# Side-chain swaps in a minibinder against a bacterial pilus assembly protein

Target, a bacterial pilus assembly protein: MNIADANVILRYLLQDAAQFIEPAKDKIENHYIFIPNEVIAEVVYVLEKVYKVERVSIFDALKNLLTYSNITTHDKNMLIEALKVYSEIKIDFVDSLLFAYSKIGSHTVFTFDKKLNQMLDQLRNAK

Starting minibinder, 63 residues: SLKKEFKKMNEKEQIKTFKGVYDKFQKDGVEKYPELVPFYFDMQSYISKRGISPNELYEKAKQ

Predicted complex (target, then binder):
């Protein structure tokens, strides 16, 4: 199993400095790779907090990356939903993942966070 | 703003603008142009909503 870390993904998305473009491009495009949820979370954090990228643009960039047939994750649909929620609602990324687990995966989420509980209640009532 | 000016451009102008930032990043690295990183991703986001994928945009920018 090949695992990509956040820096490899960031160099690929930024395509900066020629010495990193071809190695990162090779790893992301020419290998079957797995990207863990914690790596996605680090990429989101760096793009937003370090590079000041807007959440909707982070969503679009990572959604595109997740369309790659050589890339596997825990659940692509769950990650895409989490990224979408993150772009639309002012919650942290971990909370958007927990919401996506409930919405996409039908998992029950135990939380004391009032805002997340309100979102989860709305989801249950819409069904 | 850069985003507002970009949205007014036709497709050829948008690809040329994207290529300009892409070339700066490749030559000098993003640390020389940190203010352009949000714009770089904004351009890709805007164009993708019009049906041009990021991969397609990169290929057009290389031509």
């Amino acid at each position: 199993m090949n695992i990509a870390d956040a820096n490899v993904i960031l160099r690929y998305l930024l395509q900066d400095a020629a010495q990193f473009i071809e190695p990162a491009k090779d790893k992301i495009e020419n290998h079957y790779i797995f990207i863990p949820n914690e790596v996605i979370a680090e990429v989101v954090y760096v793009l937003e907090k370090v590079y000041k990228v807007e959440r909707v643009s982070i969503f679009d960039a990572l959604k595109n990356l997740l369309t790659y047939s050589n890339i596997t994750t825990h659940d692509k649909n769950m990650l895409i939903e989490a990224l979408k929620v993150y772009s639309e609602i002012k919650i942290d990324f971990v909370d958007s993942l927990l919401f996506a687990y409930s919405k996409i995966g039908s998992h029950t989420v135990f939380t004391f966070d009032k805002k997340l509980n309100q979102m989860l209640d709305q989801l249950r009532n819409a069904k | 703003s850069l985003k507002k000016e970009f949205k007014k451009m036709n497709e050829k102008e948008q690809i040329k603008t994207f290529k300009g930032v892409y070339d700066k990043f490749q030559k000098d690295g993003v640390e020389k142009y940190p203010e352009l990183v949000p714009f770089y991703f904004d351009m890709q986001s805007y164009i993708s909503k019009r049906g041009i994928s990021p991969n397609e945009l990169y290929e057009k920018a290389k031509q």

The site centered on a hydrophobic patch formed by target L13, L14, L47, Y51, V53 and A61. Around it lay a polar rim that included target Q15, D16, S57, D60, N64 and Y68. The binder's helix 3 crossed the patch, flanked by helix 2, the loop after it, and helix 4.

Every structure and effect on binding described here was computed, so each is an informed guess rather than a measurement. Each variant carried one swap in the incumbent, the best binder design so far, and was compared with it.

## F41I

Binder F41, in helix 3, rested against target L13, L14, L47, V53 and A61. F41I was evaluated for its effect on binding, and the prediction was unfavorable. Isoleucine reached only target L14, V53 and S57, and among other shifts, binder S45 lost its hydrogen bond to target D60. The smaller, branched side chain probably left the pocket underfilled.

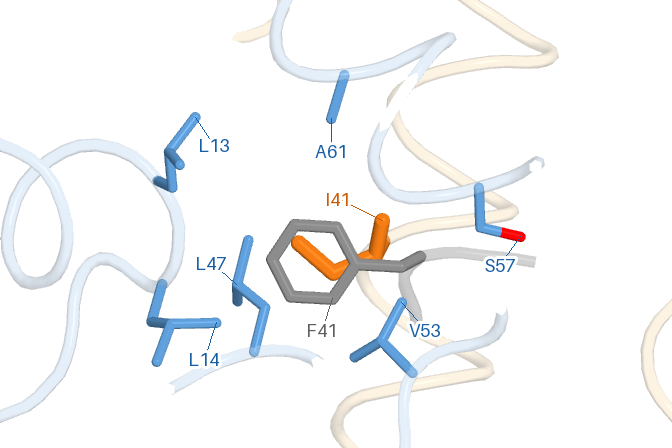
F41I among target L13, L14, L47, V53 and A61, with the old side chain gray, the new one orange and target residues blue. The close-ups each come from a single predicted structure, whose polar contacts are dashed; a bond that most other predictions lack is treated as absent in the text.

## F41Y

This swap added a hydroxyl to the same pocket-bound ring. F41Y was predicted to reduce binding greatly. The variant could not be placed reliably on the target. A snug, nonpolar pocket may offer a hydroxyl neither room nor a hydrogen-bonding partner.

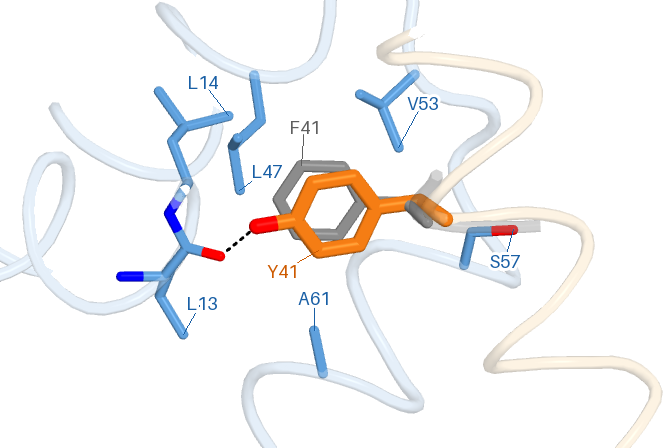
F41Y with target L13, L14, L47, V53 and A61.

## V30R

Binder V30, in the loop, touched target L14 and D16. With V30R, modelled engagement with the target faded. Arginine kept the L14 contact, formed a salt bridge with target D16 and hydrogen-bonded to target Y51, while binder F25 drew away from D16. The cost of holding a charge against leucine may have outweighed the new bonds.

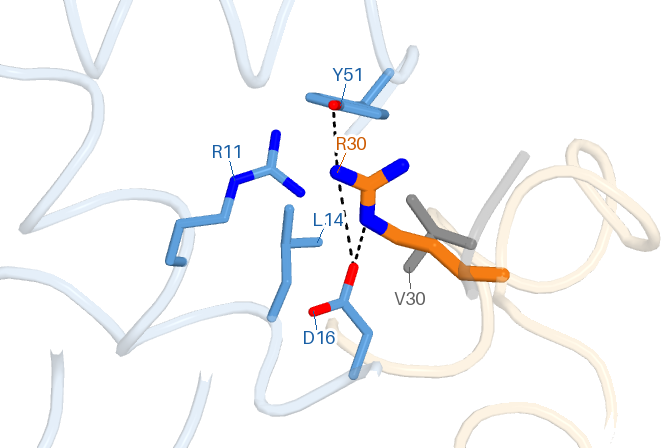
V30R with target R11, L14, D16 and Y51.

## Y40R

Binder Y40, in helix 3, lay against target L14. When Y40R was evaluated, the computed effect on binding was unfavorable. Arginine traded that packing for hydrogen bonds to the backbone of target L13 and L14, apparently a poor exchange for aromatic cover over a leucine.

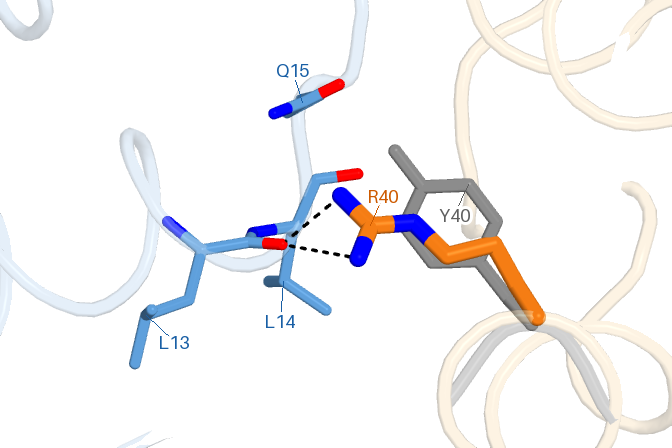
Y40R with target L13, L14 and Q15.

## V37W

Binder V37, also in helix 3, nestled against target L14 and Y51. The prediction for V37W was sharply reduced binding. No dependable bound arrangement emerged, plausibly because tryptophan was too large for a space suited to valine.

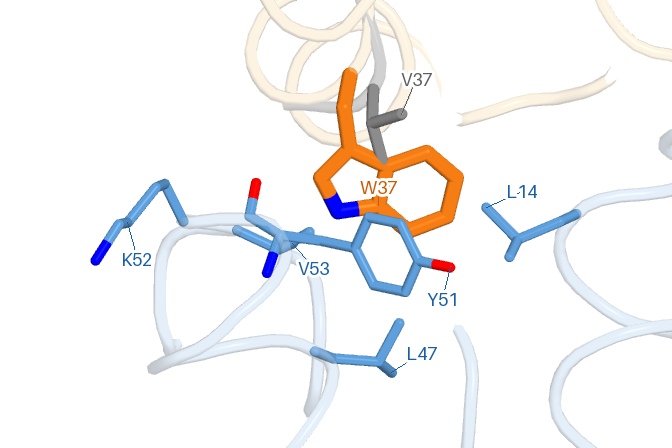
V37W, laid onto the incumbent's pose, with target L14, L47, Y51 and V53.

## Y22F

Binder Y22, in helix 2, only grazed target Q15. The Y22F variant's predicted engagement remained about steady. Phenylalanine settled against Q15, and the hydroxyl seemed dispensable.

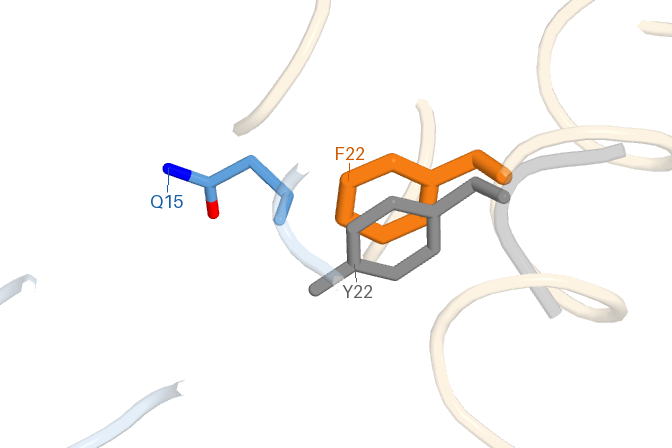
Y22F beside target Q15.

## Q26M

Binder Q26, in helix 2, brushed target Q15, A17 and I21. Q26M was assessed, and its predicted effect on binding was neutral. Methionine sat closer to target Q15 and A17, but binder F25 lost its packing against target D16. Gain and loss may have cancelled.

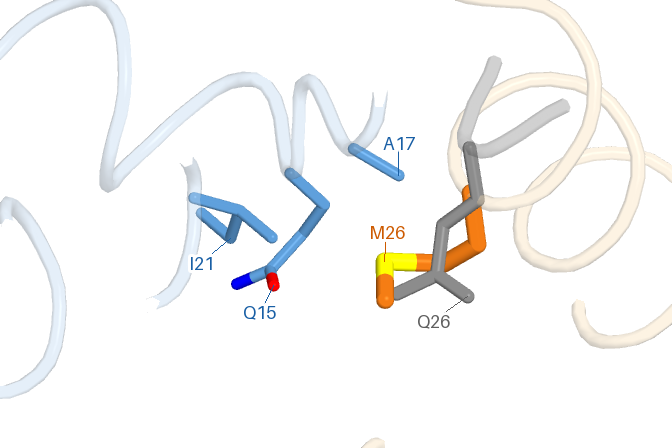
Q26M with target Q15, A17 and I21.

## F25V

Binder F25, in helix 2, leaned on target D16 and shared a backbone hydrogen bond with target A17. F25V was predicted to reduce binding. Valine merely skimmed target L14 through A17, without that bond. The larger ring may have helped position this stretch of backbone.

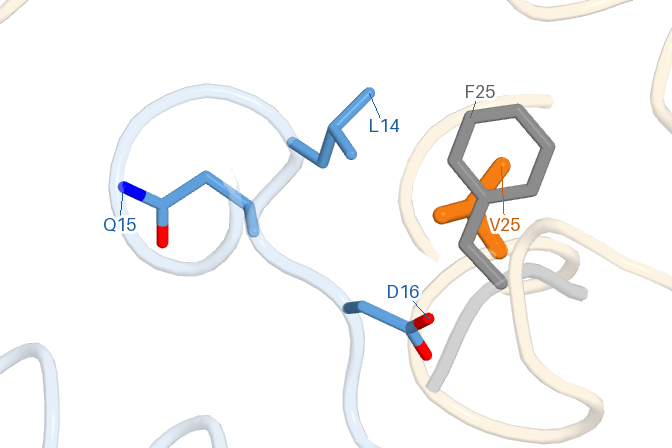
F25V with target L14, Q15 and D16.

## D42F

Binder D42, in helix 3, hydrogen-bonded to target S57. With D42F, modelled engagement intensified, and this variant became the incumbent. Phenylalanine hardly reached S57, so its own contacts did not explain the gain. Elsewhere, binder K3 formed a salt bridge with target E54. Removing a negative charge near the acidic target E54 and D60 may have helped.

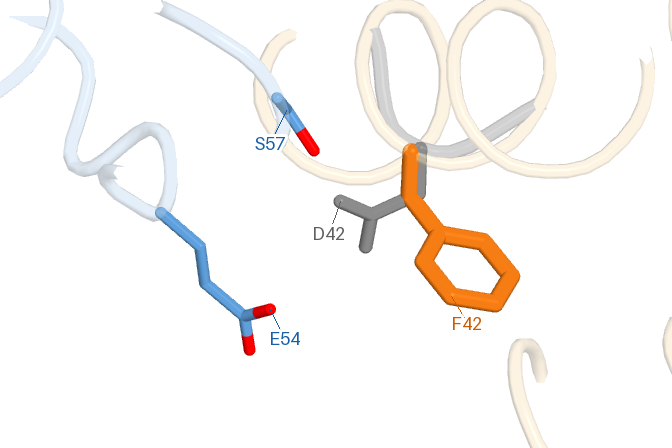
D42F with target E54 and S57.

## F25M

In the new incumbent, binder F25 made only glancing contact with target L14, D16 and A17. F25M was evaluated, and the predicted effect was unfavorable. Methionine brushed L14 and D16, while binder Y58 lost a hydrogen bond to the backbone of target L13. Since F25 touched the target so lightly, its ring may mainly have braced the binder's own fold.

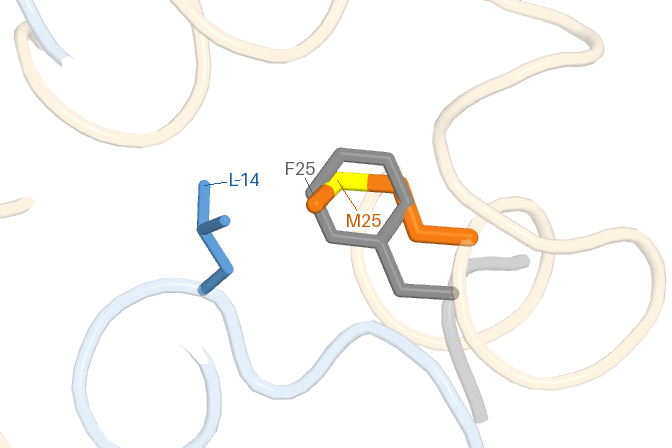
F25M beside target L14.

## K49R

Binder K49, in helix 3, formed a salt bridge with target D60. K49R was predicted to enhance binding, and it was carried forward with D42F. Arginine kept the bridge and also lay against D60. Its broad, flat guanidinium group probably fitted the aspartate more closely than lysine's amine.

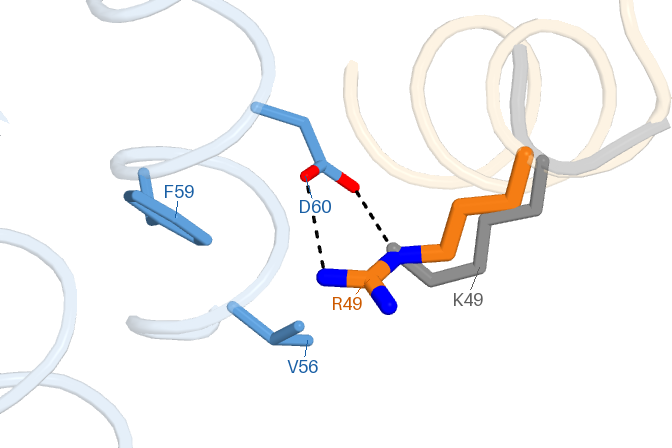
K49R with target V56, F59 and D60.

## Y22E

Binder Y22 now rested on target Q15. The Y22E variant's computed engagement weakened. Glutamate scarcely met Q15, and binder Q26 lost its hydrogen bond to that residue's backbone. New packing of binder F25 against target D16 and binder Q26 against target I21 did not compensate. Given the neutral Y22F, the ring appeared to be the useful part of this tyrosine.

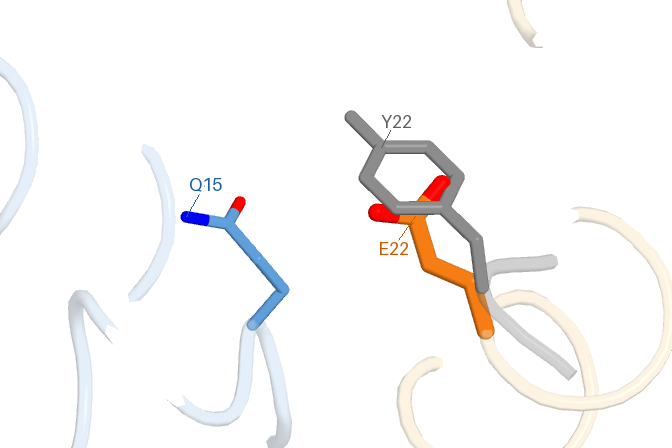
Y22E beside target Q15.

## F41W

Binder F41 still sat among target L13, L14, L47, V53 and A61. F41W was assessed for its effect on binding, and the prediction was strongly unfavorable. No reliable placement was found. With smaller, more polar and larger replacements all faring worse, the pocket seemed closely matched to phenylalanine.

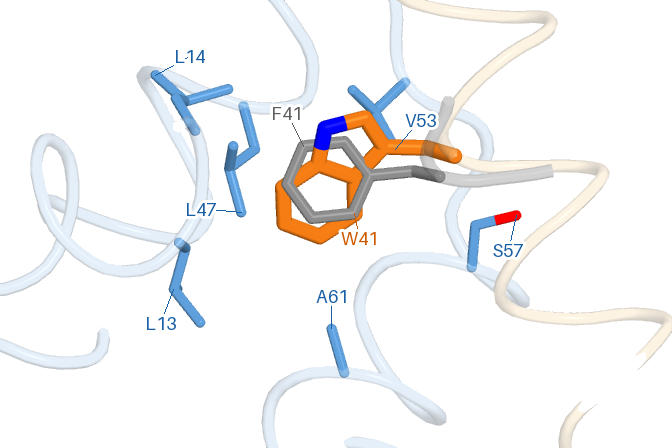
F41W with target L13, L14, L47, V53 and A61.

## V30Y

Binder V30 contacted target L14 and D16, and its backbone hydrogen-bonded to D16. V30Y was predicted to do little to binding. Tyrosine covered target L14 and Y51 but gave up D16, and binder P38 parted from target K52. Since a large ring was tolerated, arginine's earlier difficulty was more likely charge than size.

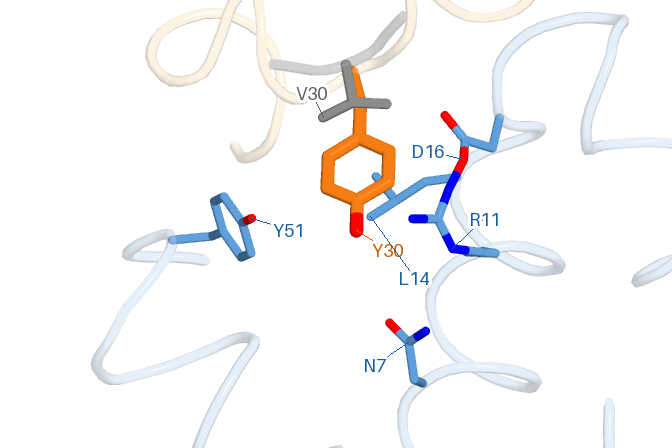
V30Y with target R11, L14, D16 and Y51.

## Q44F

Binder Q44, in helix 3, lay just within reach of target A61. With Q44F, expected engagement held about steady. The ring pressed against target A61 and N64, but extra packing at the rim apparently brought no net benefit.

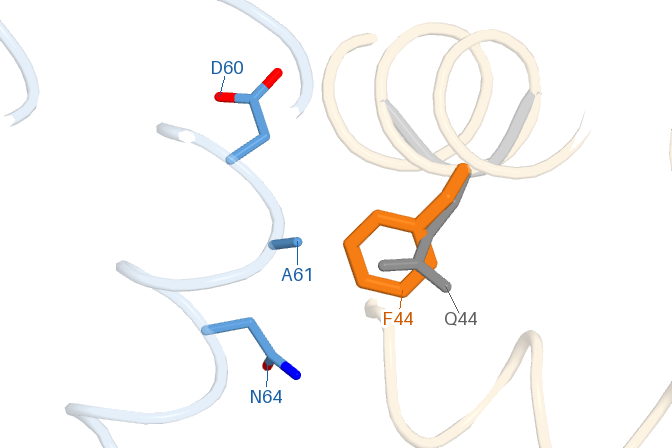
Q44F with target D60, A61 and N64.

## F25R

In this incumbent, binder F25 touched target L14 and made its backbone hydrogen bond with target A17. F25R was evaluated, and the computed effect was strongly unfavorable. Arginine hydrogen-bonded to the backbone of target L14 instead, and binder Y40 lost its packing against that leucine. Beyond the loss of the ring, a charge here probably disturbed the hydrophobic cluster.

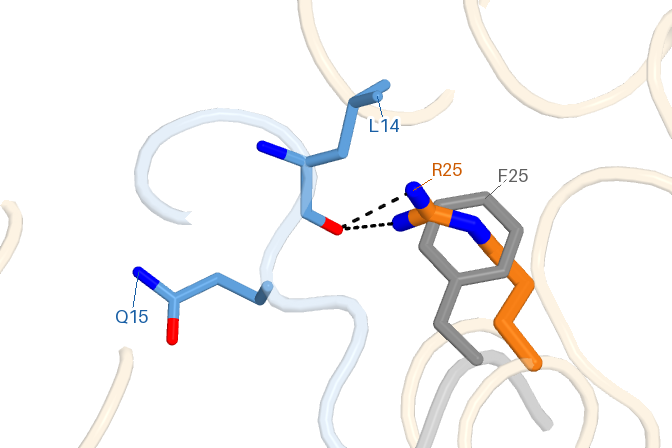
F25R with target L14 and Q15.

## Y58R

Binder Y58, in helix 4, lay against target Q15. Y58R was predicted to enhance binding, and the variant became the incumbent. Arginine preserved the Q15 contact and added a hydrogen bond to target Y68. A long hydrogen-bond donor probably suited this polar edge of the site.

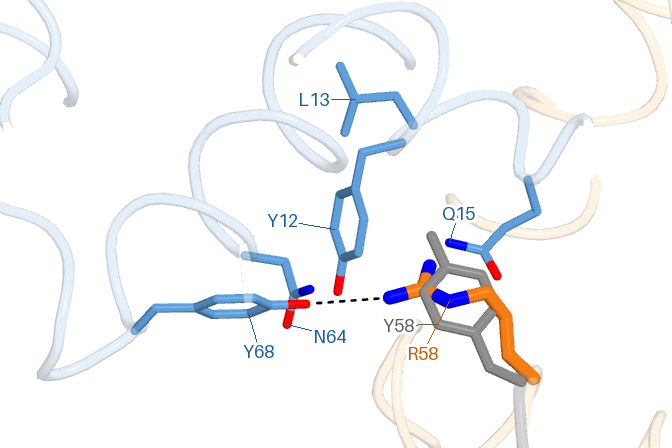
Y58R with target Y12, L13, Q15, N64 and Y68.

## D42F/K49R/Y58R

The best design overall was D42F/K49R/Y58R. It ranked far above the start in the predictions, and its interface was modelled with confidence.

Final sequence: SLKKEFKKMNEKEQIKTFKGVYDKFQKDGVEKYPELVPFYFFMQSYISRRGISPNELREKAKQ

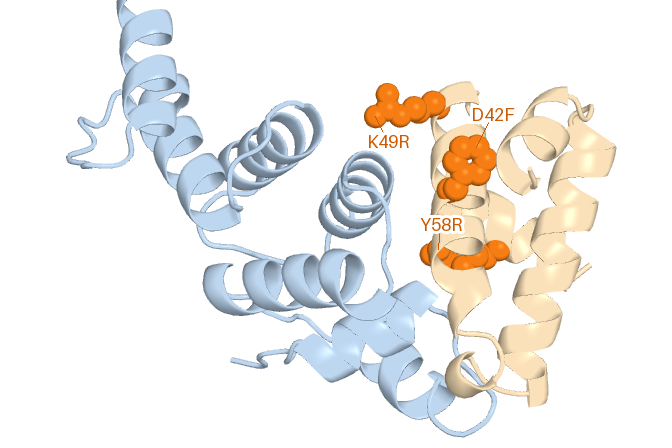
The whole final complex, with the target pale blue, the binder pale orange and the D42F/K49R/Y58R side chains as orange spheres.

## What this target wants from a binder

The predictions favored a closely fitted hydrophobic center: binder F41 in the pocket, a compact V37 against target L14 and Y51, and an aromatic Y40 over L14. Beside these, they preferred phenylalanine at binder position 25, an aromatic ring at 22 and an uncharged residue such as valine or tyrosine at 30.

At the rim, they favored binder R49 facing target D60, binder R58 facing target Q15 and Y68, and phenylalanine over aspartate at binder position 42. Binder S45 and N55 supplied further hydrogen bonds, though neither was varied. Added hydrophobic contact at binder positions 26 and 44 made little difference.

The predictions argued against resizing binder F41 or making it polar, adding bulk at 37, and placing glutamate at 22 or arginine at 25, 30 or 40. Arginine was favored on the polar rim but disfavored around target L14, even where it made new hydrogen bonds.